# Tuning an antibody Fv against a pyridoxal-dependent decarboxylase

The surface this Fv covers is one face of a helix plus the neighbouring strands and their connecting turn, a hydrophobic patch rimmed by polar and charged side chains. It belongs to a pyridoxal-dependent decarboxylase from Paraburkholderia.

Target sequence: MTDDTHKALKTAAPLAPSCRIARRLALGPGVALVNENESNEVIARFGSSYDDALADQLTLRTIARIQAQGVGDVRAAVWQGRAVMRLSVIAWATTGHDADCAADAILSTWNQVHGDYLCQEREAMALAFG

Starting Fv: VH: EVQLVESGGGVVQPGRSLRLSCAASEFTFSKYSMHWVRQAPGKGLEWVALIYYDGSSKYYADSVKGRFTISRDNSKNTLYLQMNSLRAEDTAVYYCARLSRGDDIVTFGLDVWGQGTTVTVSS VL: EIVMTQSPAFMSATPGDKVNISCKASQDIGYLLNWYQQKPGEAAIFIIQEEGDRRPGISPRFSGSGYGTDFTLTINNIESEDAAYYFCLQFFSFPYTFGGGTKVEIK

Computed backbone of the complex, before any changes:
């Protein structure tokens, strides 16, 4: 194998981990990707089917719980007046498996937050009509 | 310069109403969610209300729910706070504040504040 | 409603001191906290975002730290222009709530 061929094989990299995370998150119910991904960041919003105020709250709660679980470097941010999650993937996701695990952990966290909300709504409705 | 200027404060008796205005200039007001924050004399800051950039959603502190209404007129670049059934404890300097935004992703926070308008509720 | 408890309520400092201001949340809020500075007779300004990042134009003498329920604003080499009221704000859930504030005086 020549140096040029070996160098070409080293530079032929797989899909960036941030793109892989974004594609997998986008399949989740109630998850919206804000823009085309940067090579090292994922920008997402949770509860996108609800009105903006509820979606902001669900997004912020999901961010806080992801931070508690240590999945990655996530921060709250604002995009066009809406709360969004900004996830940096530079330091901790080096393989496609790592990216998939991170995406699944984020989705699991969103499902927990969303489930808690739905449970609260059912209890409130039961008390109001009970 | 980006500016917010509050007006409409004054001295009123308990149970009466006031309407505060916040005039925005030098930014595209219709793209920003807006807040009211108040500060009673010698006290800390208290968040009062939020209205989303398009007027679609409104949120209030428990202390003012049912008495205060936040609104906006994007064609006039103006934010409003209608304060009904005023109480002595509503006495404060009232600030309007802008939620951060930019062309790209920005931090979450109240990045521009007005100088405030004073409301005094006393017998 | 999330209660934000700041301490101390008041302090005096000498120029050059290191000052720590504590903010404690009544429940886990992750990193969803801001710091604001309010000088006498002025509106507040946004100085520190979540995870302790400074806003553009804020002196590197200011830093923030903390996670979950316990947060700290640190002012290194405090100067006379730092005399102000300092507030934390949680934006985890409505209603948003400020801490009670810390008044910092410079001798």
């Amino acid at each position: 194998m020549t140096d040029d061929t070996h160098k070409a094989l080293k530079t032929a990299a797989p899909l960036a981990p941030s793109c892989r995370i974004a594609r997998r998150l986008a399949l989740g119910p109630g998850v919206a990707l804000v823009n085309e991904n940067e090579s090292n960041e994922v920008i997402a919003r949770f509860g996108s089917s609800y009105d903006d105020a509820l979606a902001d709250q669900l997004t912020l709660r999901t961010i806080a719980r992801i931070q508690a679980q240590g999945v990655g470097d996530v921060r709250a941010a604002v995009w066009q007046g809406r709360a969004v999650m900004r996830l940096s993937v530079i330091a901790w996701a080096t393989t496609g498996h790592d990216a998939d695990c991170a995406a699944d952990a984020i989705l699991s966290t969103w499902n927990q937050v969303h489930g808690d909300y739905l449970c609260q709504e059912r209890e409130a409705m039961a008390l109001a009509f009970g | 310069e980006v500016q917010l200027v509050e007006s409409g404060g004054g001295v009123v008796q308990p149970g009466r109403s006031l309407r505060l205005s916040c005039a925005a200039s030098e930014f595209t007001f219709s793209k920003y969610s807006m807040h009211w924050v108040r500060q009673a004399p010698g006290k800390g800051l208290e968040w009062v209300a939020l209205i989303y950039y398009d007027g679609s959603s409104k949120y209030y502190a428990d202390s003012v729910k049912g008495r205060f209404t936040i609104s906006r007129d994007n064609s006039k670049n103006t934010l409003y706070l209608q304060m009904n059934s005023l109480r002595a404890e509503d006495t404060a300097v009232y600030y309007c504040a802008r939620l951060s935004r930019g062309d790209d992703i920005v931090t979450f926070g109240l990045d521009v504040w007005g100088q405030g308008t004073t409301v005094t509720v006393s017998s | 409603e999330i209660v934000m408890t700041q301490s101390p309520a008041f302090m005096s400092a000498t120029p050059g001191d290191k000052v720590n201001i504590s903010c404690k949340a009544s429940q886990d809020i992750g990193y969803l906290l801001n710091w604001y500075q309010q000088k006498p007779g002025e509106a507040a300004i946004f100085i520190i975002q979540e995870e302790g990042d400074r806003r553009p134009g804020i002196s590197p003498r200011f830093s923030g730290s903390g996670y979950g329920t316990d947060f700290t604003l640190t002012i290194n080499n405090i100067e006379s222009e730092d005399a102000a009221y300092y507030f934390c704000l949680q934006f985890f859930s409505f209603p948003y709530t400020f801490g009670g504030g810390t008044k910092v005086e410079i001798k």

Every binding verdict here, like every structure, comes from prediction rather than measurement. Binder residues carry H: or L: for the heavy or light chain, and target residues have no prefix. Numbering is sequential along each chain.

## Round 1: L:E50Y

In the presence of L:E50Y, predicted binding appears diminished. In CDR-L2, L:Glu50 hydrogen-bonds to Gln67 and the Ala76 backbone while resting against Arg75. The variant has no reliable pose, but a bulky neutral ring plausibly cannot replace that carboxylate. The starting design remains the current lead.

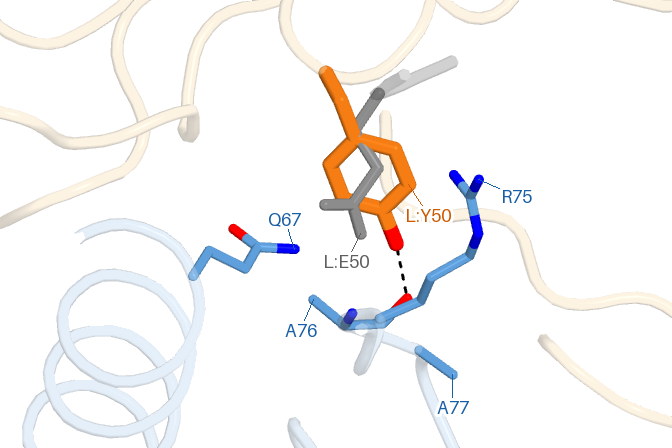
L:E50Y near Gln67, Arg75 and Ala76, with the old side chain gray, the new one orange and target residues blue. Throughout, dashed lines are the polar contacts of just the one model drawn; the discussion ignores those that don't recur across predictions.

## Round 2: L:F91L

Variant L:F91L has lower predicted affinity than the current lead. In CDR-L3, L:Phe91 lies against Leu60 and Ala76. The smaller leucine may fill this space poorly with these neighbours, though there is no dependable pose to check.

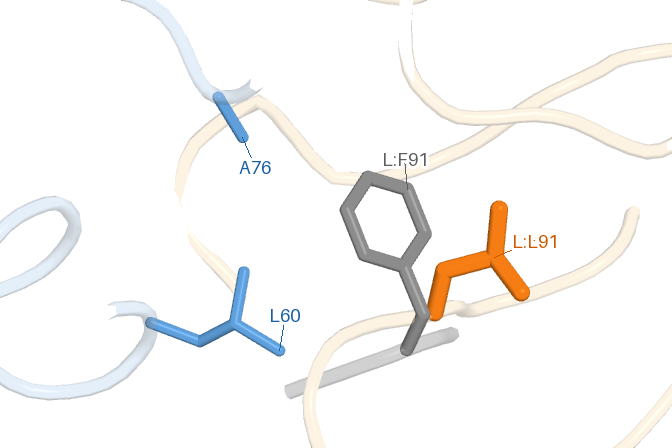
L:F91L beside Leu60 and Ala76.

## Round 3: H:I105L and L:Y31V

With H:I105L and L:Y31V, the modelled grip is probably worse. H:Ile105 in CDR-H3 contacts Ile43 and Trp79, while L:Tyr31 in CDR-L1 meets Gln67 through packing and a backbone hydrogen bond. Either fit could suffer from the change in shape, but the pose is uncertain and neither mutation is isolated.

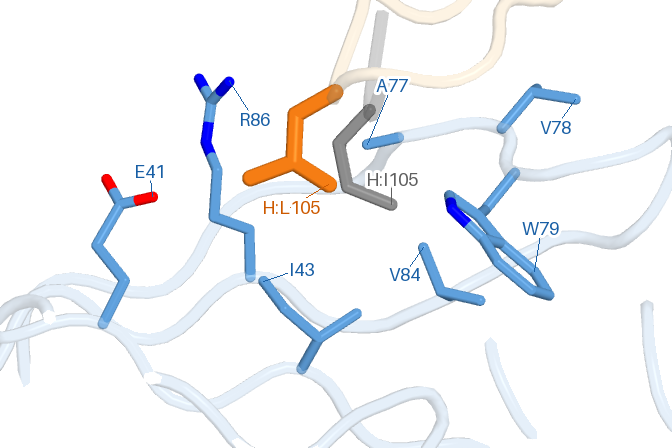
H:I105L near Ile43 and Trp79.

## Round 4: H:Y52R, L:Y31N and L:F91M

On combining H:Y52R, L:Y31N and L:F91M, predicted binding goes down. Three aromatics leave the helix together: H:Tyr52 of CDR-H2 from Asp52, Ala53 and Asp56, L:Tyr31 from Gln67, and L:Phe91 from Leu60. The replacements cannot be placed reliably, and the blame cannot be divided.

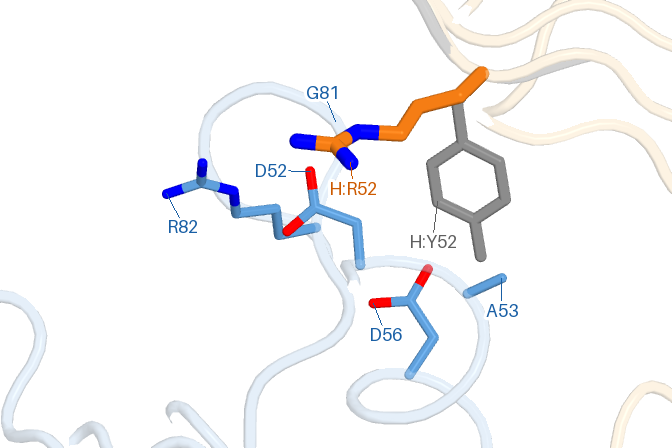
H:Y52R near Asp52, Ala53 and Asp56.

## Round 5: L:F94P

For L:F94P, the computed call on binding is unfavorable. L:Phe94 in CDR-L3 leans on Gln57 and makes a backbone hydrogen bond to it. Proline removes both the aromatic ring and the backbone NH, and may distort the loop, though no trustworthy pose confirms this.

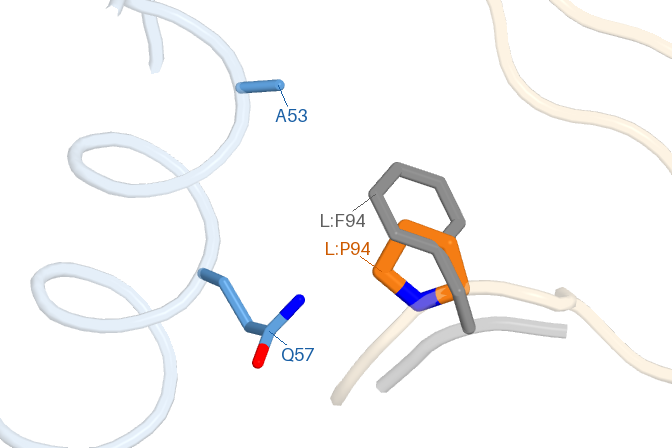
L:F94P beside Ala53 and Gln57.

## Round 6: H:Y52R, L:Y31S and L:Y96G

With H:Y52R, L:Y31S and L:Y96G present, modelled binding appears weaker. Besides the tyrosines at Asp56 and Gln67, this removes L:Tyr96 of CDR-L3, which only grazes Gln57 and Leu60. Glycine might loosen that loop, but with three mutations and no settled pose, the cause stays open.

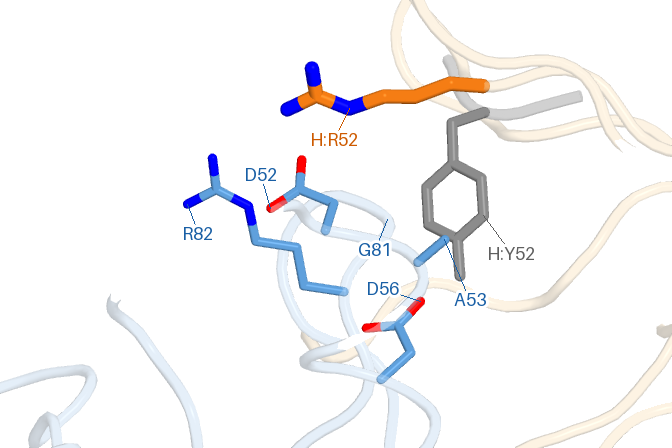
H:Y52R with Asp52, Asp56 and Arg82.

## Round 7: H:R101W

Variant H:R101W shows increased predicted affinity. In CDR-H3, H:Arg101 rests on Gln80, whereas the tryptophan lightly brushes Val78 and Gly81. A neutral indole may suit the edge of the hydrophobic patch, although such faint contacts hardly explain the gain. This becomes the current lead.

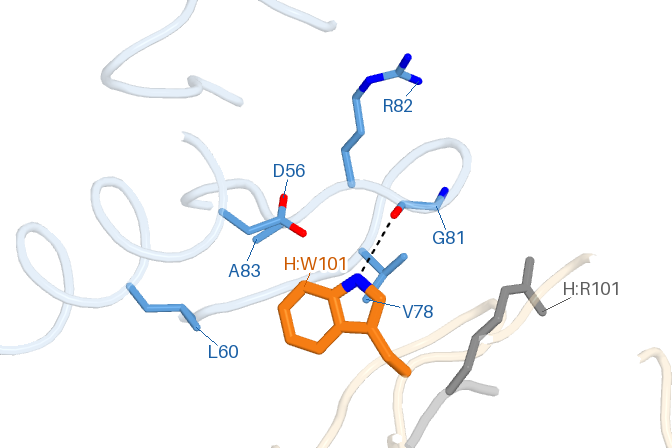
H:R101W among Asp56, Leu60, Val78 and Gly81.

## Round 8: H:Y52R

With H:Y52R alone, the binder is predicted to grip far worse. H:Tyr52 covers Asp52, Ala53 and Asp56 and hydrogen-bonds to Asp56. Arginine looks attractive beside two aspartates, yet yields no convincing pose. The fit of the ring and hydroxyl seems to matter more than complementary charge.

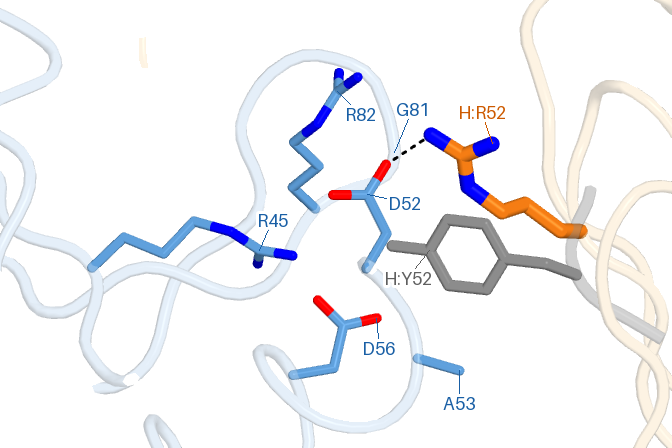
H:Y52R near Arg45, Asp52, Ala53 and Asp56.

## Round 9: L:F91L

When L:F91L is made in the current lead, predicted binding falls sharply. L:Phe91 still contacts Leu60, and the leucine variant again lacks a reliable pose. In these surroundings too, the larger ring appears to be needed.

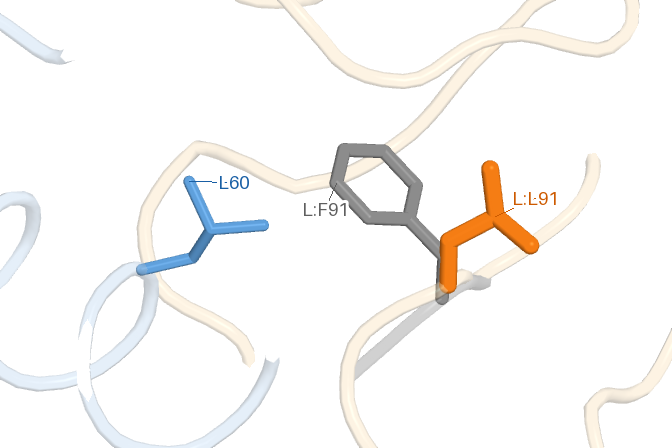
L:F91L beside Leu60.

## Round 10: H:D103E

The predicted effect of H:D103E on binding is neutral. H:Asp103 in CDR-H3 has no persistent target contact, while the longer glutamate hydrogen-bonds to Gln80 and adds a backbone bond to Trp79. Exposed hydrogen bonds may merely replace those with water. The current lead keeps aspartate.

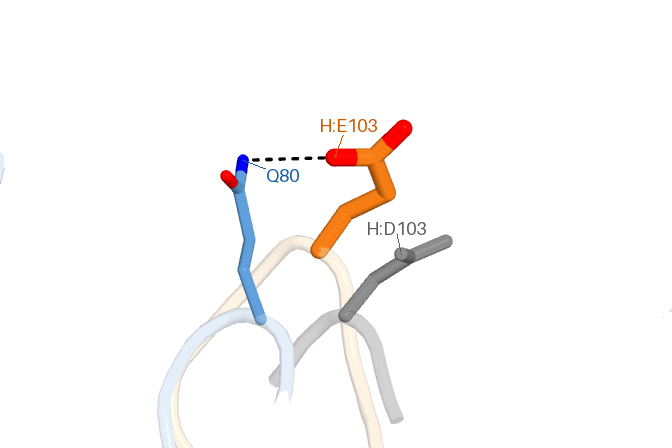
H:D103E beside Gln80.

## Round 11: H:G102Y

In the presence of H:G102Y, computed binding appears greatly diminished. H:Gly102 makes no stable target contact, and the variant cannot be positioned with confidence. Contacts offer no explanation, but CDR-H3 may need glycine's small size or backbone freedom here.

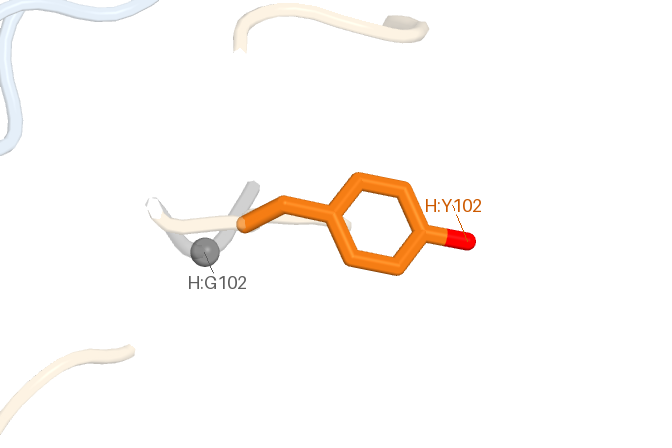
Close-up of H:G102Y, with no target residue near enough to draw.

## Round 12: H:Y53S, L:Y31N and L:R55Q

The variant carrying H:Y53S, L:Y31N and L:R55Q has much higher predicted affinity. In CDR-H2, serine gives up the contact of H:Tyr53 with Gly81. L:Tyr31 by now only skims Gln67, and asparagine skims both Ala64 and Gln67. In CDR-L2, neither L:Arg55 nor its replacement steadily touches the target.

These small changes do not explain the gain, and no single mutation can claim it. All three enter the current lead.

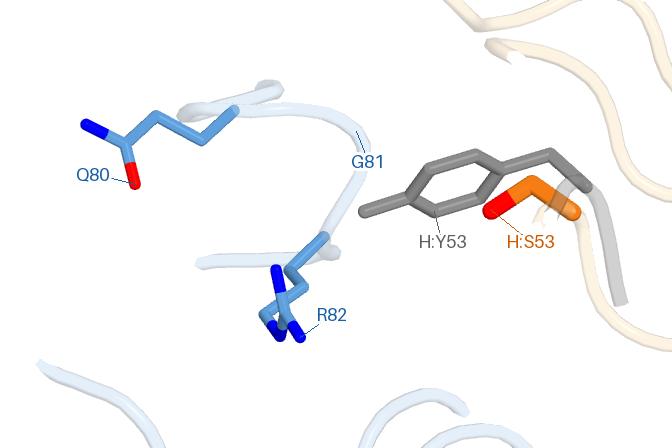
H:Y53S near Gln80, Gly81 and Arg82.

## Round 13: H:L99A

With H:L99A, the expected grip is far worse. Neither side chain at this CDR-H3 position holds a target contact, and H:Phe108 even gains packing against Ala76. The loss is presumably indirect, perhaps through altered support for the loop.

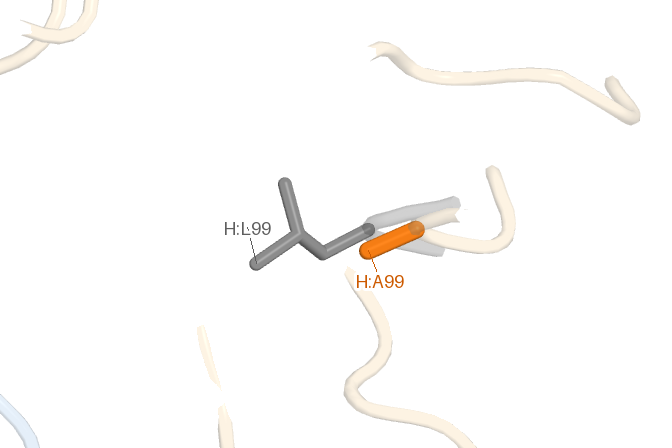
Close-up of H:L99A, with no target residue near enough to draw.

## Round 14: H:W101Y

As for H:W101Y, predicted binding goes down. H:Trp101 now sits against Val78 and Gly81, whereas tyrosine contacts Gln80 and Gly81. Framework residue L:Tyr67 gains hydrogen bonds to the Gln67 and Ala68 backbones, without making up the difference. Arginine also lay on Gln80, suggesting that reaching hydrophobic Val78 is tryptophan's advantage.

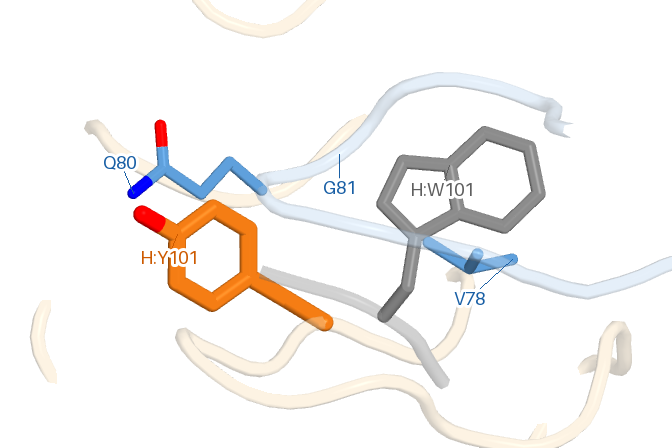
H:W101Y near Val78, Gln80 and Gly81.

## Round 15: H:L99A and L:F91L

Evaluated together, H:L99A and L:F91L receive a favorable binding prediction. H:Ala99, like the leucine before it, makes no lasting target contact, and L:Leu91 trades packing on Leu60 for a light touch on Gln57. Elsewhere, H:Trp101 gains a hydrogen bond to Asp56 and H:Phe108 reaches Ala76. Both mutations join the current lead.

Comparison with round 13 shows that L:F91L helps once H:Ala99 is present. Two smaller side chains may let CDR-H3 resettle so that the indole NH finds Asp56. That coupling is an inference, since L:F91L alone appears only in earlier backgrounds.

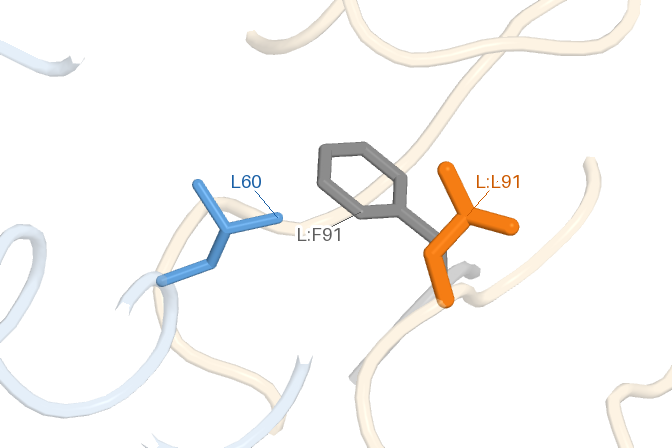
L:F91L beside Leu60.

## Round 16: H:D104G

With H:D104G present, predicted binding appears reduced. H:Asp104 in CDR-H3 lightly touches Val78, Trp79 and Gln80, and glycine loses these contacts. H:Tyr52 gains a hydrogen bond to the Gly81 backbone and H:Val106 meets Ala76, but added loop flexibility may outweigh both. The aspartate stays.

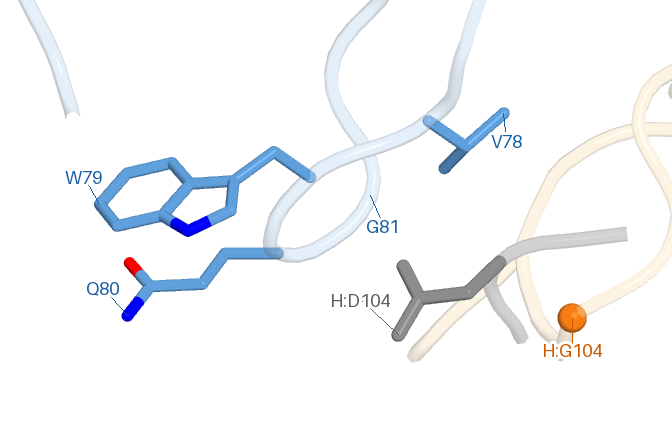
H:D104G near Val78, Trp79 and Gln80.

## What this target wants

The best design comes from round 15 and is predicted to bind far better than the start. It carries H:Y53S, H:L99A, H:R101W, L:Y31N, L:R55Q and L:F91L.

Final Fv: VH: EVQLVESGGGVVQPGRSLRLSCAASEFTFSKYSMHWVRQAPGKGLEWVALIYSDGSSKYYADSVKGRFTISRDNSKNTLYLQMNSLRAEDTAVYYCARASWGDDIVTFGLDVWGQGTTVTVSS VL: EIVMTQSPAFMSATPGDKVNISCKASQDIGNLLNWYQQKPGEAAIFIIQEEGDRQPGISPRFSGSGYGTDFTLTINNIESEDAAYYFCLQLFSFPYTFGGGTKVEIK

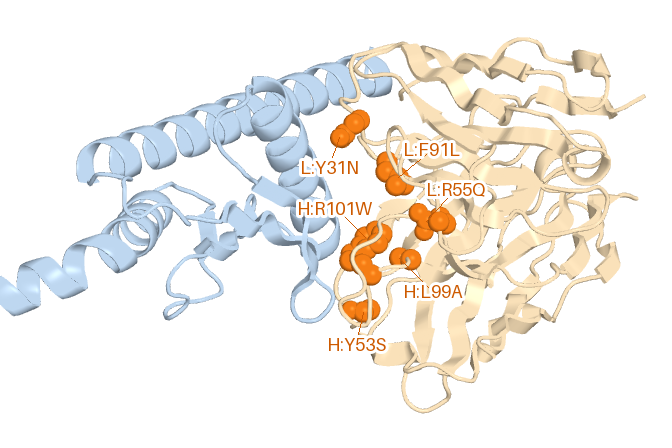
The final complex, with the target pale blue, the binder pale orange and side chains that differ from the start as orange spheres.

The predictions favor large hydrophobic side chains over the central patch. H:Phe108 covers Leu60, Ala76, Val78 and Ala83, flanked by H:Val106 on Ala77 and L:Leu32 on Leu60 and Arg61, though none of these is tested by mutation. H:Trp101, preferred to arginine and tyrosine, offers both packing on Val78 and a hydrogen bond to Asp56.

Along the helix, the favored design uses aromatics that combine packing with hydrogen bonds: H:Tyr52 at Asp56, H:Tyr59 at the adjoining Asp51, and L:Tyr67 at Ala64 and Ala68. L:Phe92 and L:Phe94 hold Gln57 and Arg61 between them.

The predictions argue against replacing H:Tyr52 with arginine, L:Glu50 or H:Gly102 with tyrosine, L:Phe94 with proline, or H:Asp104 with glycine. Extra hydrogen bonds at the rim do not guarantee a gain. They favor H:Ala99 and L:Leu91 as a pair, since each loses ground wherever it is tried alone.